Side-chain preferences of a minibinder modelled against an EVE domain

The starting design was a 73-residue minibinder that lay against its target, an EVE domain-containing protein from Actinomycetes, by way of an N-terminal loop and two helices. No binder was made or assayed, and all structures and outcomes here were computed.

Target sequence: MESYLLVVGDREALGWILTERRTAFPSAGRSEVAALRPGDELFLYTTRGCFKNPTRDRGRIIGIATAAGPVTPLDEPARFGDRTFPVGCRLDLGDVAPFGRGLELAPLVPRLSAFDGAGDAWSIRLRRPLVHLPDADADRIRARLDDVTGPGNLGEYTRWYAASSTR

Starting binder sequence: MFDSEINVDDEEDREELREEMREFLRYARKNGMTMARIFKIIAEFLEILAGDDPELRRRIFEILIEELRKNYL

Predicted complex (target, then binder):
């Protein structure tokens, strides 16, 4: 079982993920996407710009999902903005933090070996759909998420996605 | 679903990448990082940004190396 950050930069896409209980990727060719297996953990990371308020918002880890099946071609590719996401997998969703109360990533970066060695440029490492987390990193994040996640918060993230606007 | 994957045909994306590289180079200078270590991190950034696409890798490499030349060497 491996752990990853699932990097989500678009609020409509986040709403789709949490409503439809699946994720999608722009390509199967990335090594992390090709390595993803059922049972792997995906820490849901919303980027600073995910909710269109980058000057006031922060990148946050809001919860954990588990891959419920292999990454396969979607019958209909997901589309958000000008991007197409032709492959994906189902997710088993855990609870999430209330909106705005997710775990900020930046203060944790000094404690995470996944981001060692690049100083303030660690954000380049987030320019991929999945960021592998060593077990120690995942344990640190999971412990902190347990303090902020709870039932009943998923709907706070889905208002920018409406199922009737499916692509 | 990261919507900031680089589009090297978009000038705004190229400039954002240049600024991120400049931030790294400021960090590398402040910490006395060896040139060998700098190139290892550049290779990592290429793998992240370009994946398995060799043409994208070449174009991104040219951007990163030009920043290294202008701002560090």
């Amino acid at each position: 079982m491996e752990s990853y950050l699932l990097v989500v930069g678009d609020r409509e896409a986040l709403g789709w993920i949490l409503t439809e209980r699946r994720t999608a990727f722009p390509s199967a060719g990335r090594s992390e996407v090709a390595a993803l297996r059922p049972g792997d953990e995906l820490f849901l990371y919303t980027t600073r710009g995910c909710f269109k308020n980058p000057t006031r918002d922060r990148g946050r880890i809001i919860g954990i999902a588990t891959a419920a099946g292999p990454v396969t071609p979607l019958d209909e590719p997901a589309r958000f903005g000008d991007r197409t996401f032709p492959v994906g997998c189902r997710l088993d969703l855990g609870d999430v933090a209330p909106f705005g109360r997710g775990l900020e990533l930046a203060p944790l970066v000094p404690r995470l070996s996944a981001f060692d060695g690049a100083g303030d440029a660690w954000s380049i490492r987030l320019r991929r759909p999945l960021v592998h987390l060593p077990d120690a990193d995942a344990d640190r994040i999971r412990a902190r998420l347990d303090d902020v996640t709870g039932p009943g918060n998923l709907g706070e993230y889905t208002r920018w996605y409406a199922a009737s606007s499916t692509r | 679903m990261f919507d900031s994957e680089i589009n090297v045909d978009d000038e705004e994306d190229r400039e954002e990448l240049r600024e991120e590289m400049r931030e790294f180079l400021r960090y590398a200078r402040k910490n006395g990082m060896t040139m060998a270590r700098i190139f290892k991190i550049i290779a990592e950034f290429l793998e992240i940004l370009a994946g398995d696409d060799p043409e994208l890798r070449r174009r991104i490499f040219e951007i990163l190396i030009e920043e290294l030349r202008k701002n560090y060497l």

Binder M1 sat in a hydrophobic pocket formed by target A13, W16, I17, A24, F80 and F85. The binder's first two helices covered the target from A118 to R128, while its acidic side chains paired with target R30, R125 and R127. Each mutant was built on the running best, initially this design, and compared with it.

The first mutant carried R37Q in the binder's second helix, where the arginine only grazed target G117. It was predicted to associate about as readily as the running best and was not kept. Its placement was too uncertain to show what the glutamine touched.

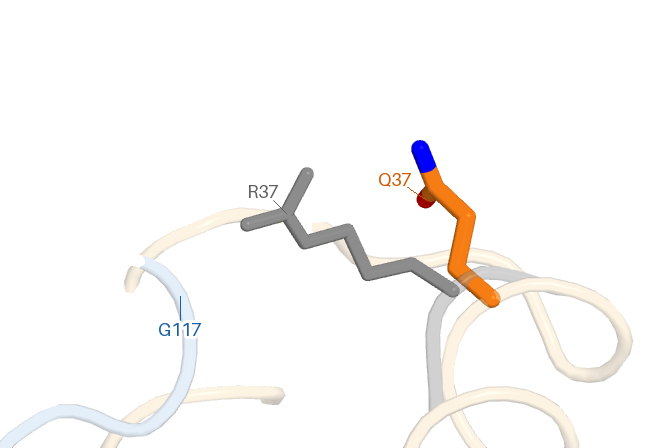
R37Q near target G117, with the old side chain in gray, the new one in orange and target residues in blue. In every panel, a dashed line is a polar contact in that particular model; a bond that most other predictions lack is treated as absent in the text.

E20A, in the first helix, replaced a glutamate that rested on target I124 and formed a salt bridge with target R127. Predicted binding improved, and the mutant became the running best. Alanine kept the I124 contact without the bridge. A charged group may have been poorly suited to this hydrophobic neighbour, particularly as binder E16 also paired with R127.

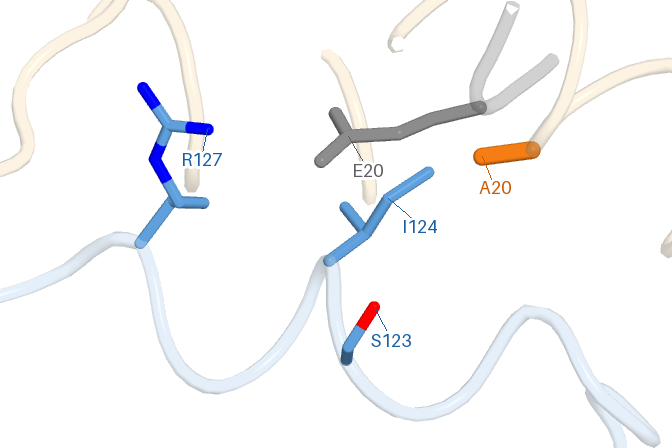
E20A with target S123, I124 and R127.

F24Y added a hydroxyl to a first-helix ring that lay on target A118. The computed result was a loss relative to the running best, and the edit was dropped. Tyrosine touched the same alanine, so the contacts did not explain the difference.

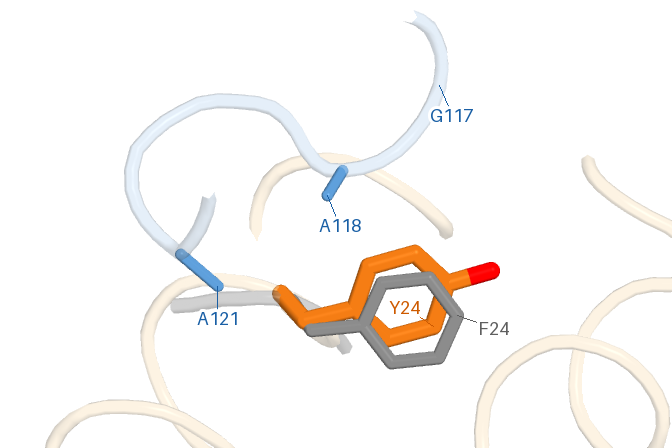
F24Y with target G117, A118 and A121.

M1V, F2D and I48L were made together. In the model of the running best, binder F2 now occupied the hydrophobic pocket and M1 lay on target P129, while I48, in the second helix, packed against target R125 and R128 and made a backbone hydrogen bond to R30. Next to the running best, this mutant was predicted to bind worse and was set aside. V1 entered the pocket without reaching target A13 or W16, D2 lay on target V8 and G9, and L48 moved its backbone bond to R128. Poorer filling of the pocket may have outweighed a new salt bridge from binder D3 to target R83, although no edit was isolated.

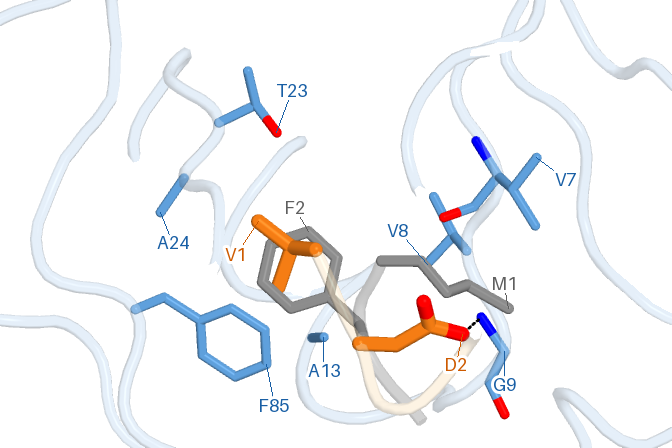
M1V and F2D with target V7, V8, G9, A13, A24 and F85.

F2Y alone altered the phenylalanine in the pocket. The mutant was predicted to associate more readily and became the running best. Y2 lay outside the pocket against target V7, R127 and R128, with a backbone hydrogen bond to V7, and binder M1 returned to target A13, W16 and F80. The hydroxyl probably made burial of the ring less favorable, settling the loop in a register where methionine filled the pocket.

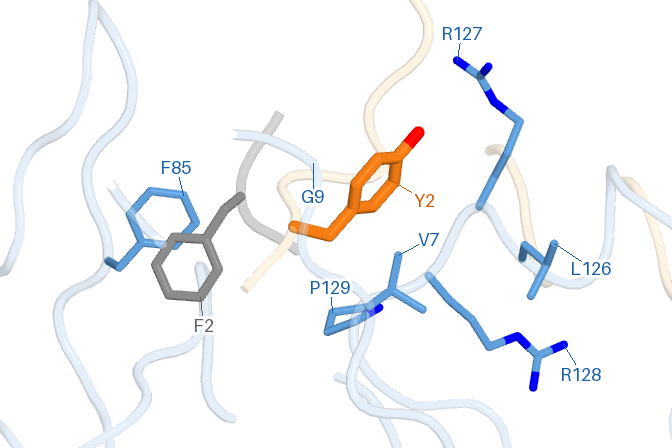
F2Y with target V7, G9, F85, R127 and R128.

F24Y was then made on this new background, with the phenylalanine still on target A118. Predicted binding was reduced, and the edit was again dropped. The contact was unchanged, but the repeated loss suggested that a hydroxyl gained nothing beside this small nonpolar residue to repay its loss of water.

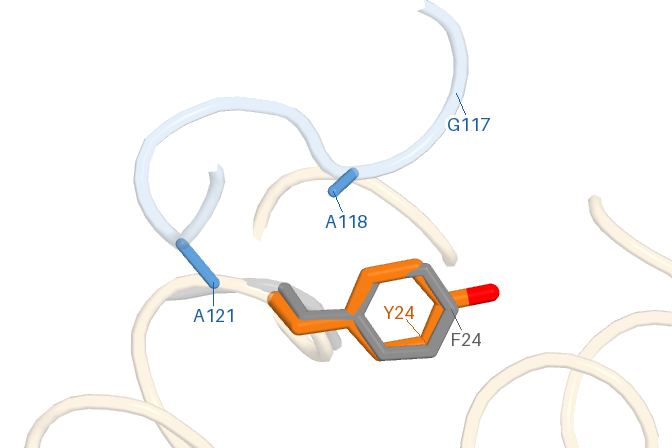
F24Y on the Y2 background, with target G117, A118 and A121.

The next mutant combined M1N, F24I and I41M. Binder M1 filled the pocket and bonded through its backbone to target V7 and G9, F24 covered target A118, and I41 brushed target G117 and R125. The prediction was a large loss, and the mutant was rejected. The binder shifted, leaving N1 only skimming G9 and neither I24 nor M41 in lasting contact, while Y2 moved from V7 to target F80 and F85. A short polar amide was an unlikely substitute for methionine in a hydrophobic pocket, but the other edits may have contributed.

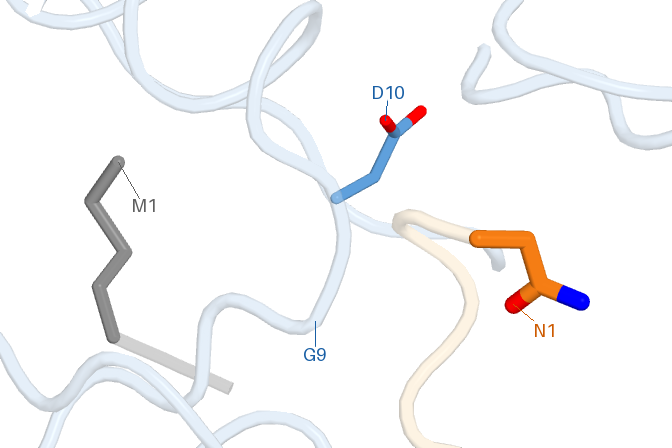
M1N with target G9 and D10, the old binder superimposed on the new pose.

Y2K, S4P and P54E followed. Binder Y2 lay on target V7, R127 and R128, S4 hydrogen-bonded to target R30 and R127, and P54, in the third helix, had no consistent partner. Compared with the running best, this mutant was expected to bind far worse and was discarded. K2 made only glancing contact with target G9, P4 lay on V7 and bonded to R127 through its backbone, and E54 remained unengaged. Lysine may have been repelled by the arginines, and proline may have restricted the loop.

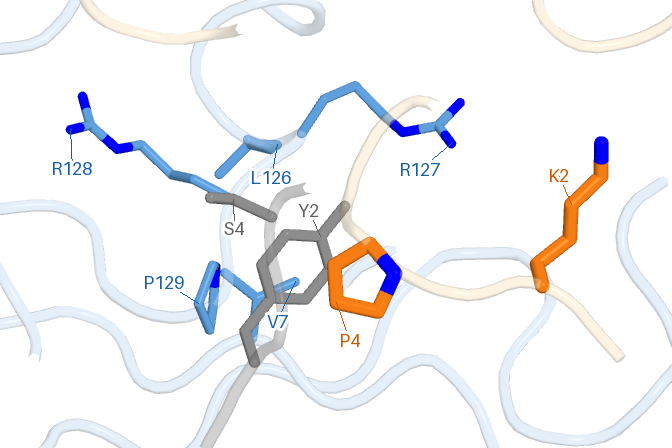
Y2K and S4P with target V7, R127 and R128, the old binder superimposed on the new pose.

Y27M replaced a first-helix tyrosine lying across target G117, A118 and G119. The mutant was predicted to associate far less readily and was not kept. No reliable pose emerged. Glycines leave the backbone exposed, and a flat ring probably covered that surface better than a flexible chain could.

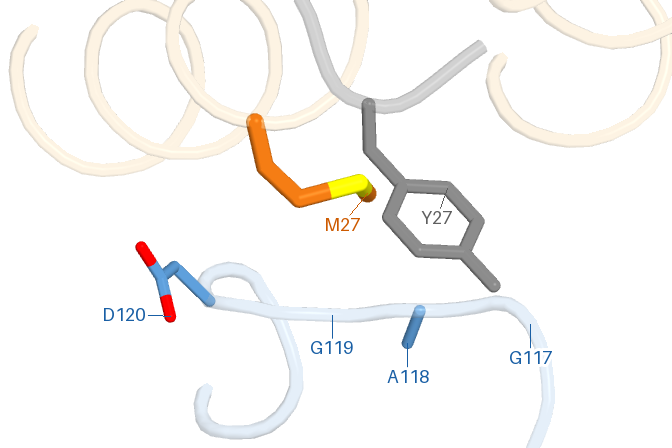
Y27M with target G117, A118, G119 and D120.

E44Y exchanged the second-helix glutamate that paired with target R125. Predicted binding fell sharply, and the edit was rejected. The binder could not be placed with confidence. Tyrosine could not supply the charge, which suggested that this salt bridge mattered, though the ring's bulk may also have interfered.

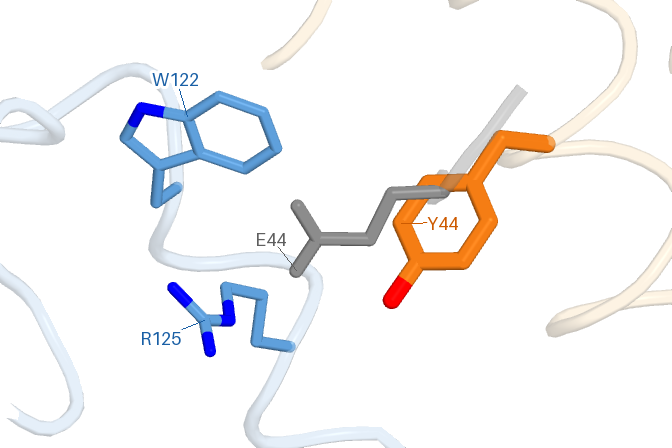
E44Y with target W122 and R125.

Y27V returned to the tyrosine on target G117 to G119. The computed outcome was a large loss, so tyrosine stayed. The pose was again unresolved. Valine is short, branched and a poor helix former, and together with the methionine result this implied that hydrophobicity alone was insufficient here.

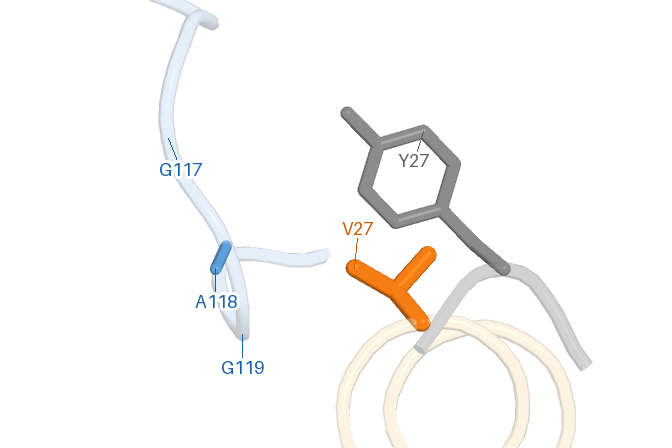
Y27V with target G117, A118 and G119.

Y2F, S4N and I48F changed the binder's tyrosine on target V7, its serine bonded to target R30 and R127, and its isoleucine among target R125, R127 and R128. Beside the running best, the mutant was predicted to bind much worse and was dropped. It gave no dependable pose. Y2F undid an earlier gain and F48 may have crowded the arginines, but the effects could not be separated.

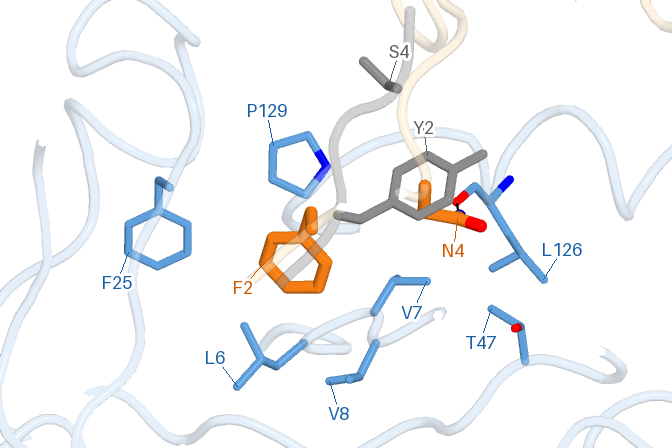
Y2F and S4N with target L6, V7, V8, F25, T47 and P129.

S4G removed the loop side chain that hydrogen-bonded to target R30 and to the backbone of R127. The mutant was predicted to associate more readily and became the running best. G4 bonded to R127 through its own backbone, and binder Y2 exchanged target R128 for G9. Glycine's conformational freedom may have let the loop settle more comfortably.

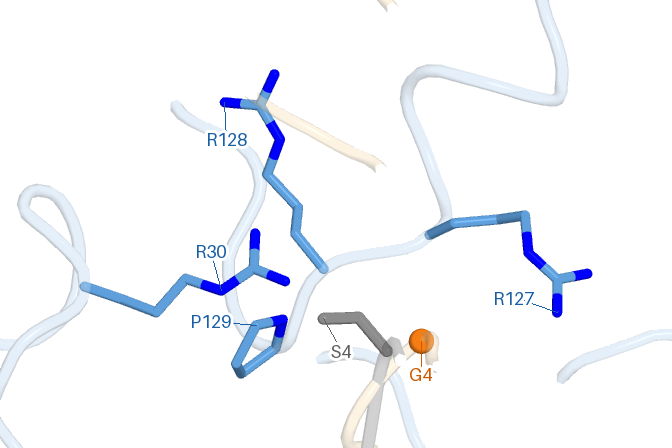
S4G with target R30, R127, R128 and P129.

E5T, D52E and F61Y came next. Binder E5 scarcely reached target R127, and neither D52, in the loop after the second helix, nor F61, in the third, made steady contact. Predicted binding improved, and all three edits were carried forward. T5 hydrogen-bonded to target R83 through both backbone and side chain, the longer E52 reached target G29 and the backbone of R30, and Y61 stayed off the interface. The new bonds plausibly outweighed the lost contacts of binder I6 and E16 with R127, though no single edit could be credited.

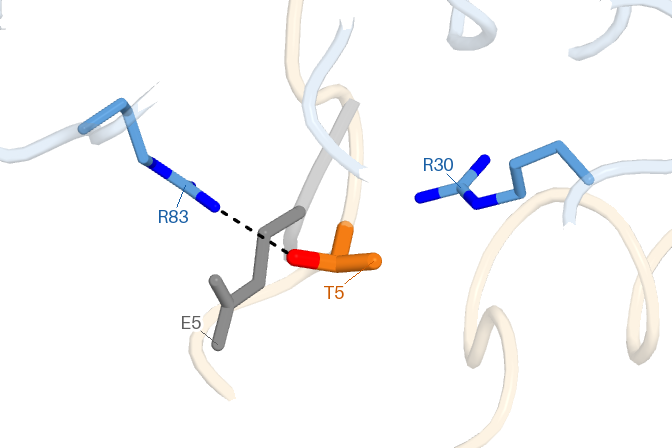
E5T with target R30 and R83.

A20N, E23A and N71H altered first-helix residues resting on target I124 and D120, respectively, and a third-helix residue with no stable contact. The prediction was a gain, and this mutant became the running best. N20 and A23 kept the same partners, and H71 gained none. Removing a negative charge beside D120 was a plausible cause, but was not examined alone.

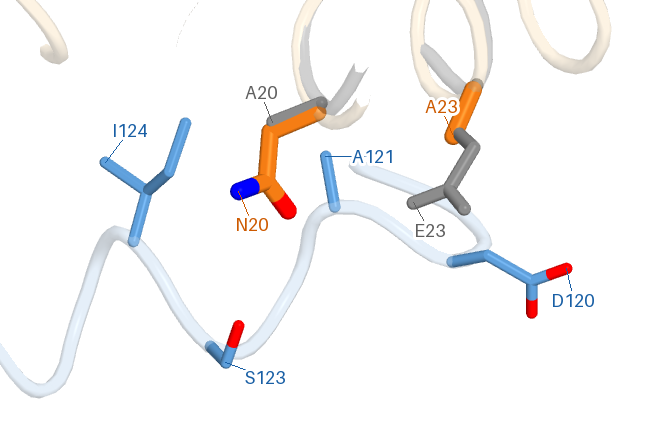
A20N and E23A with target D120, A121, S123 and I124.

Y2M, F45K and L49A were then combined. Binder Y2 touched target V7, G9, T47 and R127, while F45 and L49, in the second helix, both packed on target I124, with L49 also reaching R127. Next to the running best, the mutant was expected to bind far worse and was discarded. Its position was undetermined. The helix edits presumably stripped hydrophobic cover from I124, in addition to any cost of losing the tyrosine.

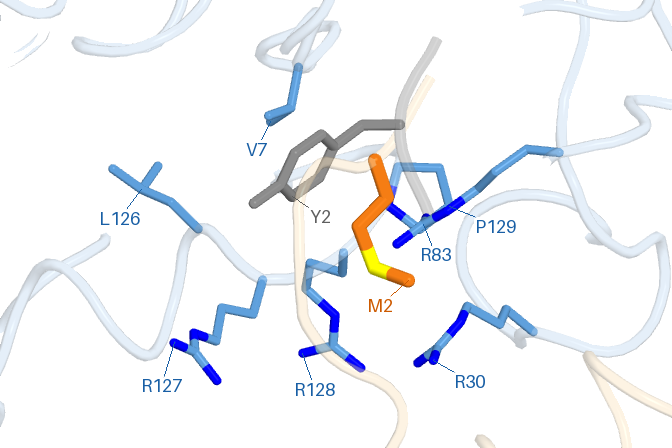
Y2M with target V7, R30, R83, R127 and R128.

M1Y, I48N and G51Q changed the binder's pocket methionine, its isoleucine against target I124, R125, R127 and R128, and a glycine just touching target R30. The mutant was predicted to associate far less readily and was rejected. No trustworthy pose was found. The pocket may have disfavored a hydroxyl, as inferred for F2Y, and asparagine was unlikely to replace the packing of isoleucine.

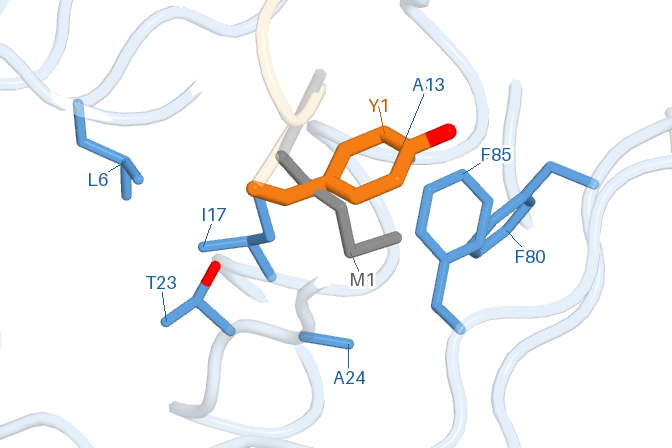
M1Y with target L6, A13, I17, A24, F80 and F85.

N20T, Y27I and E47R replaced binder residues lying on target I124, across target G117 to G119, and at the fringe of target R30 and S31, respectively. Predicted binding was greatly reduced, and the edits were dropped. The pose was uncertain. Losing the ring at position 27 matched the earlier single-edit losses, though an arginine near R30 may have added repulsion.

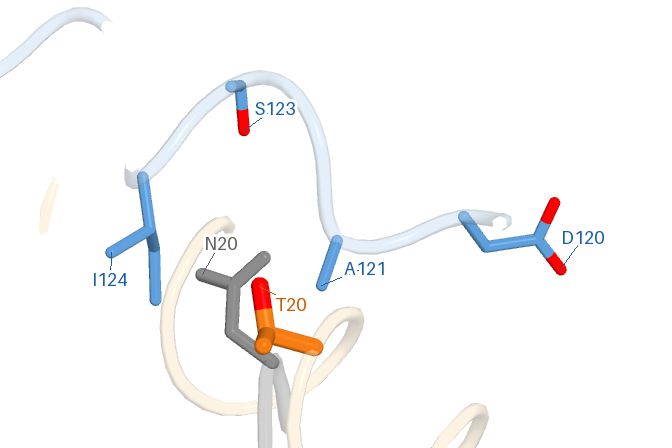
N20T with target D120, A121, S123 and I124.

The overall best design therefore carried F2Y, S4G, E5T, E20N (by way of alanine), E23A, D52E, F61Y and N71H. It was predicted to bind far better than the starting design, with a confidently modelled interface.

Final binder sequence: MYDGTINVDDEEDREELRENMRAFLRYARKNGMTMARIFKIIAEFLEILAGEDPELRRRIYEILIEELRKHYL

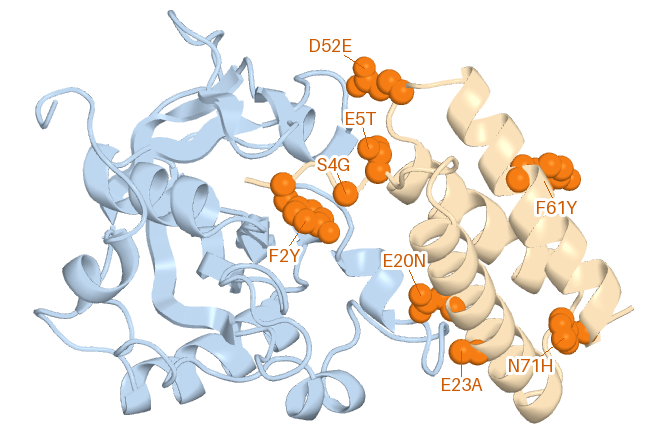
The final complex, with the target in pale blue, the binder in pale orange and side chains that differ from the start as orange spheres.

The predictions favored a binder loop with methionine at position 1 in the target's hydrophobic pocket, tyrosine at 2 against target V7 and R127, and glycine at 4. On the helices they favored phenylalanine over tyrosine at 24, a tyrosine ring at 27 over target G117 to G119, glutamate at 44 opposite target R125, and an uncharged residue at 20. Support from combined edits alone extended to hydrophobic F45, I48 and L49 around target I124, hydrogen-bonding T5 and E52, and alanine at 23. They argued against aliphatic replacements at 27 and, less directly, against polar groups in the pocket, an acid beside target D120 and positive charges near the target's arginines.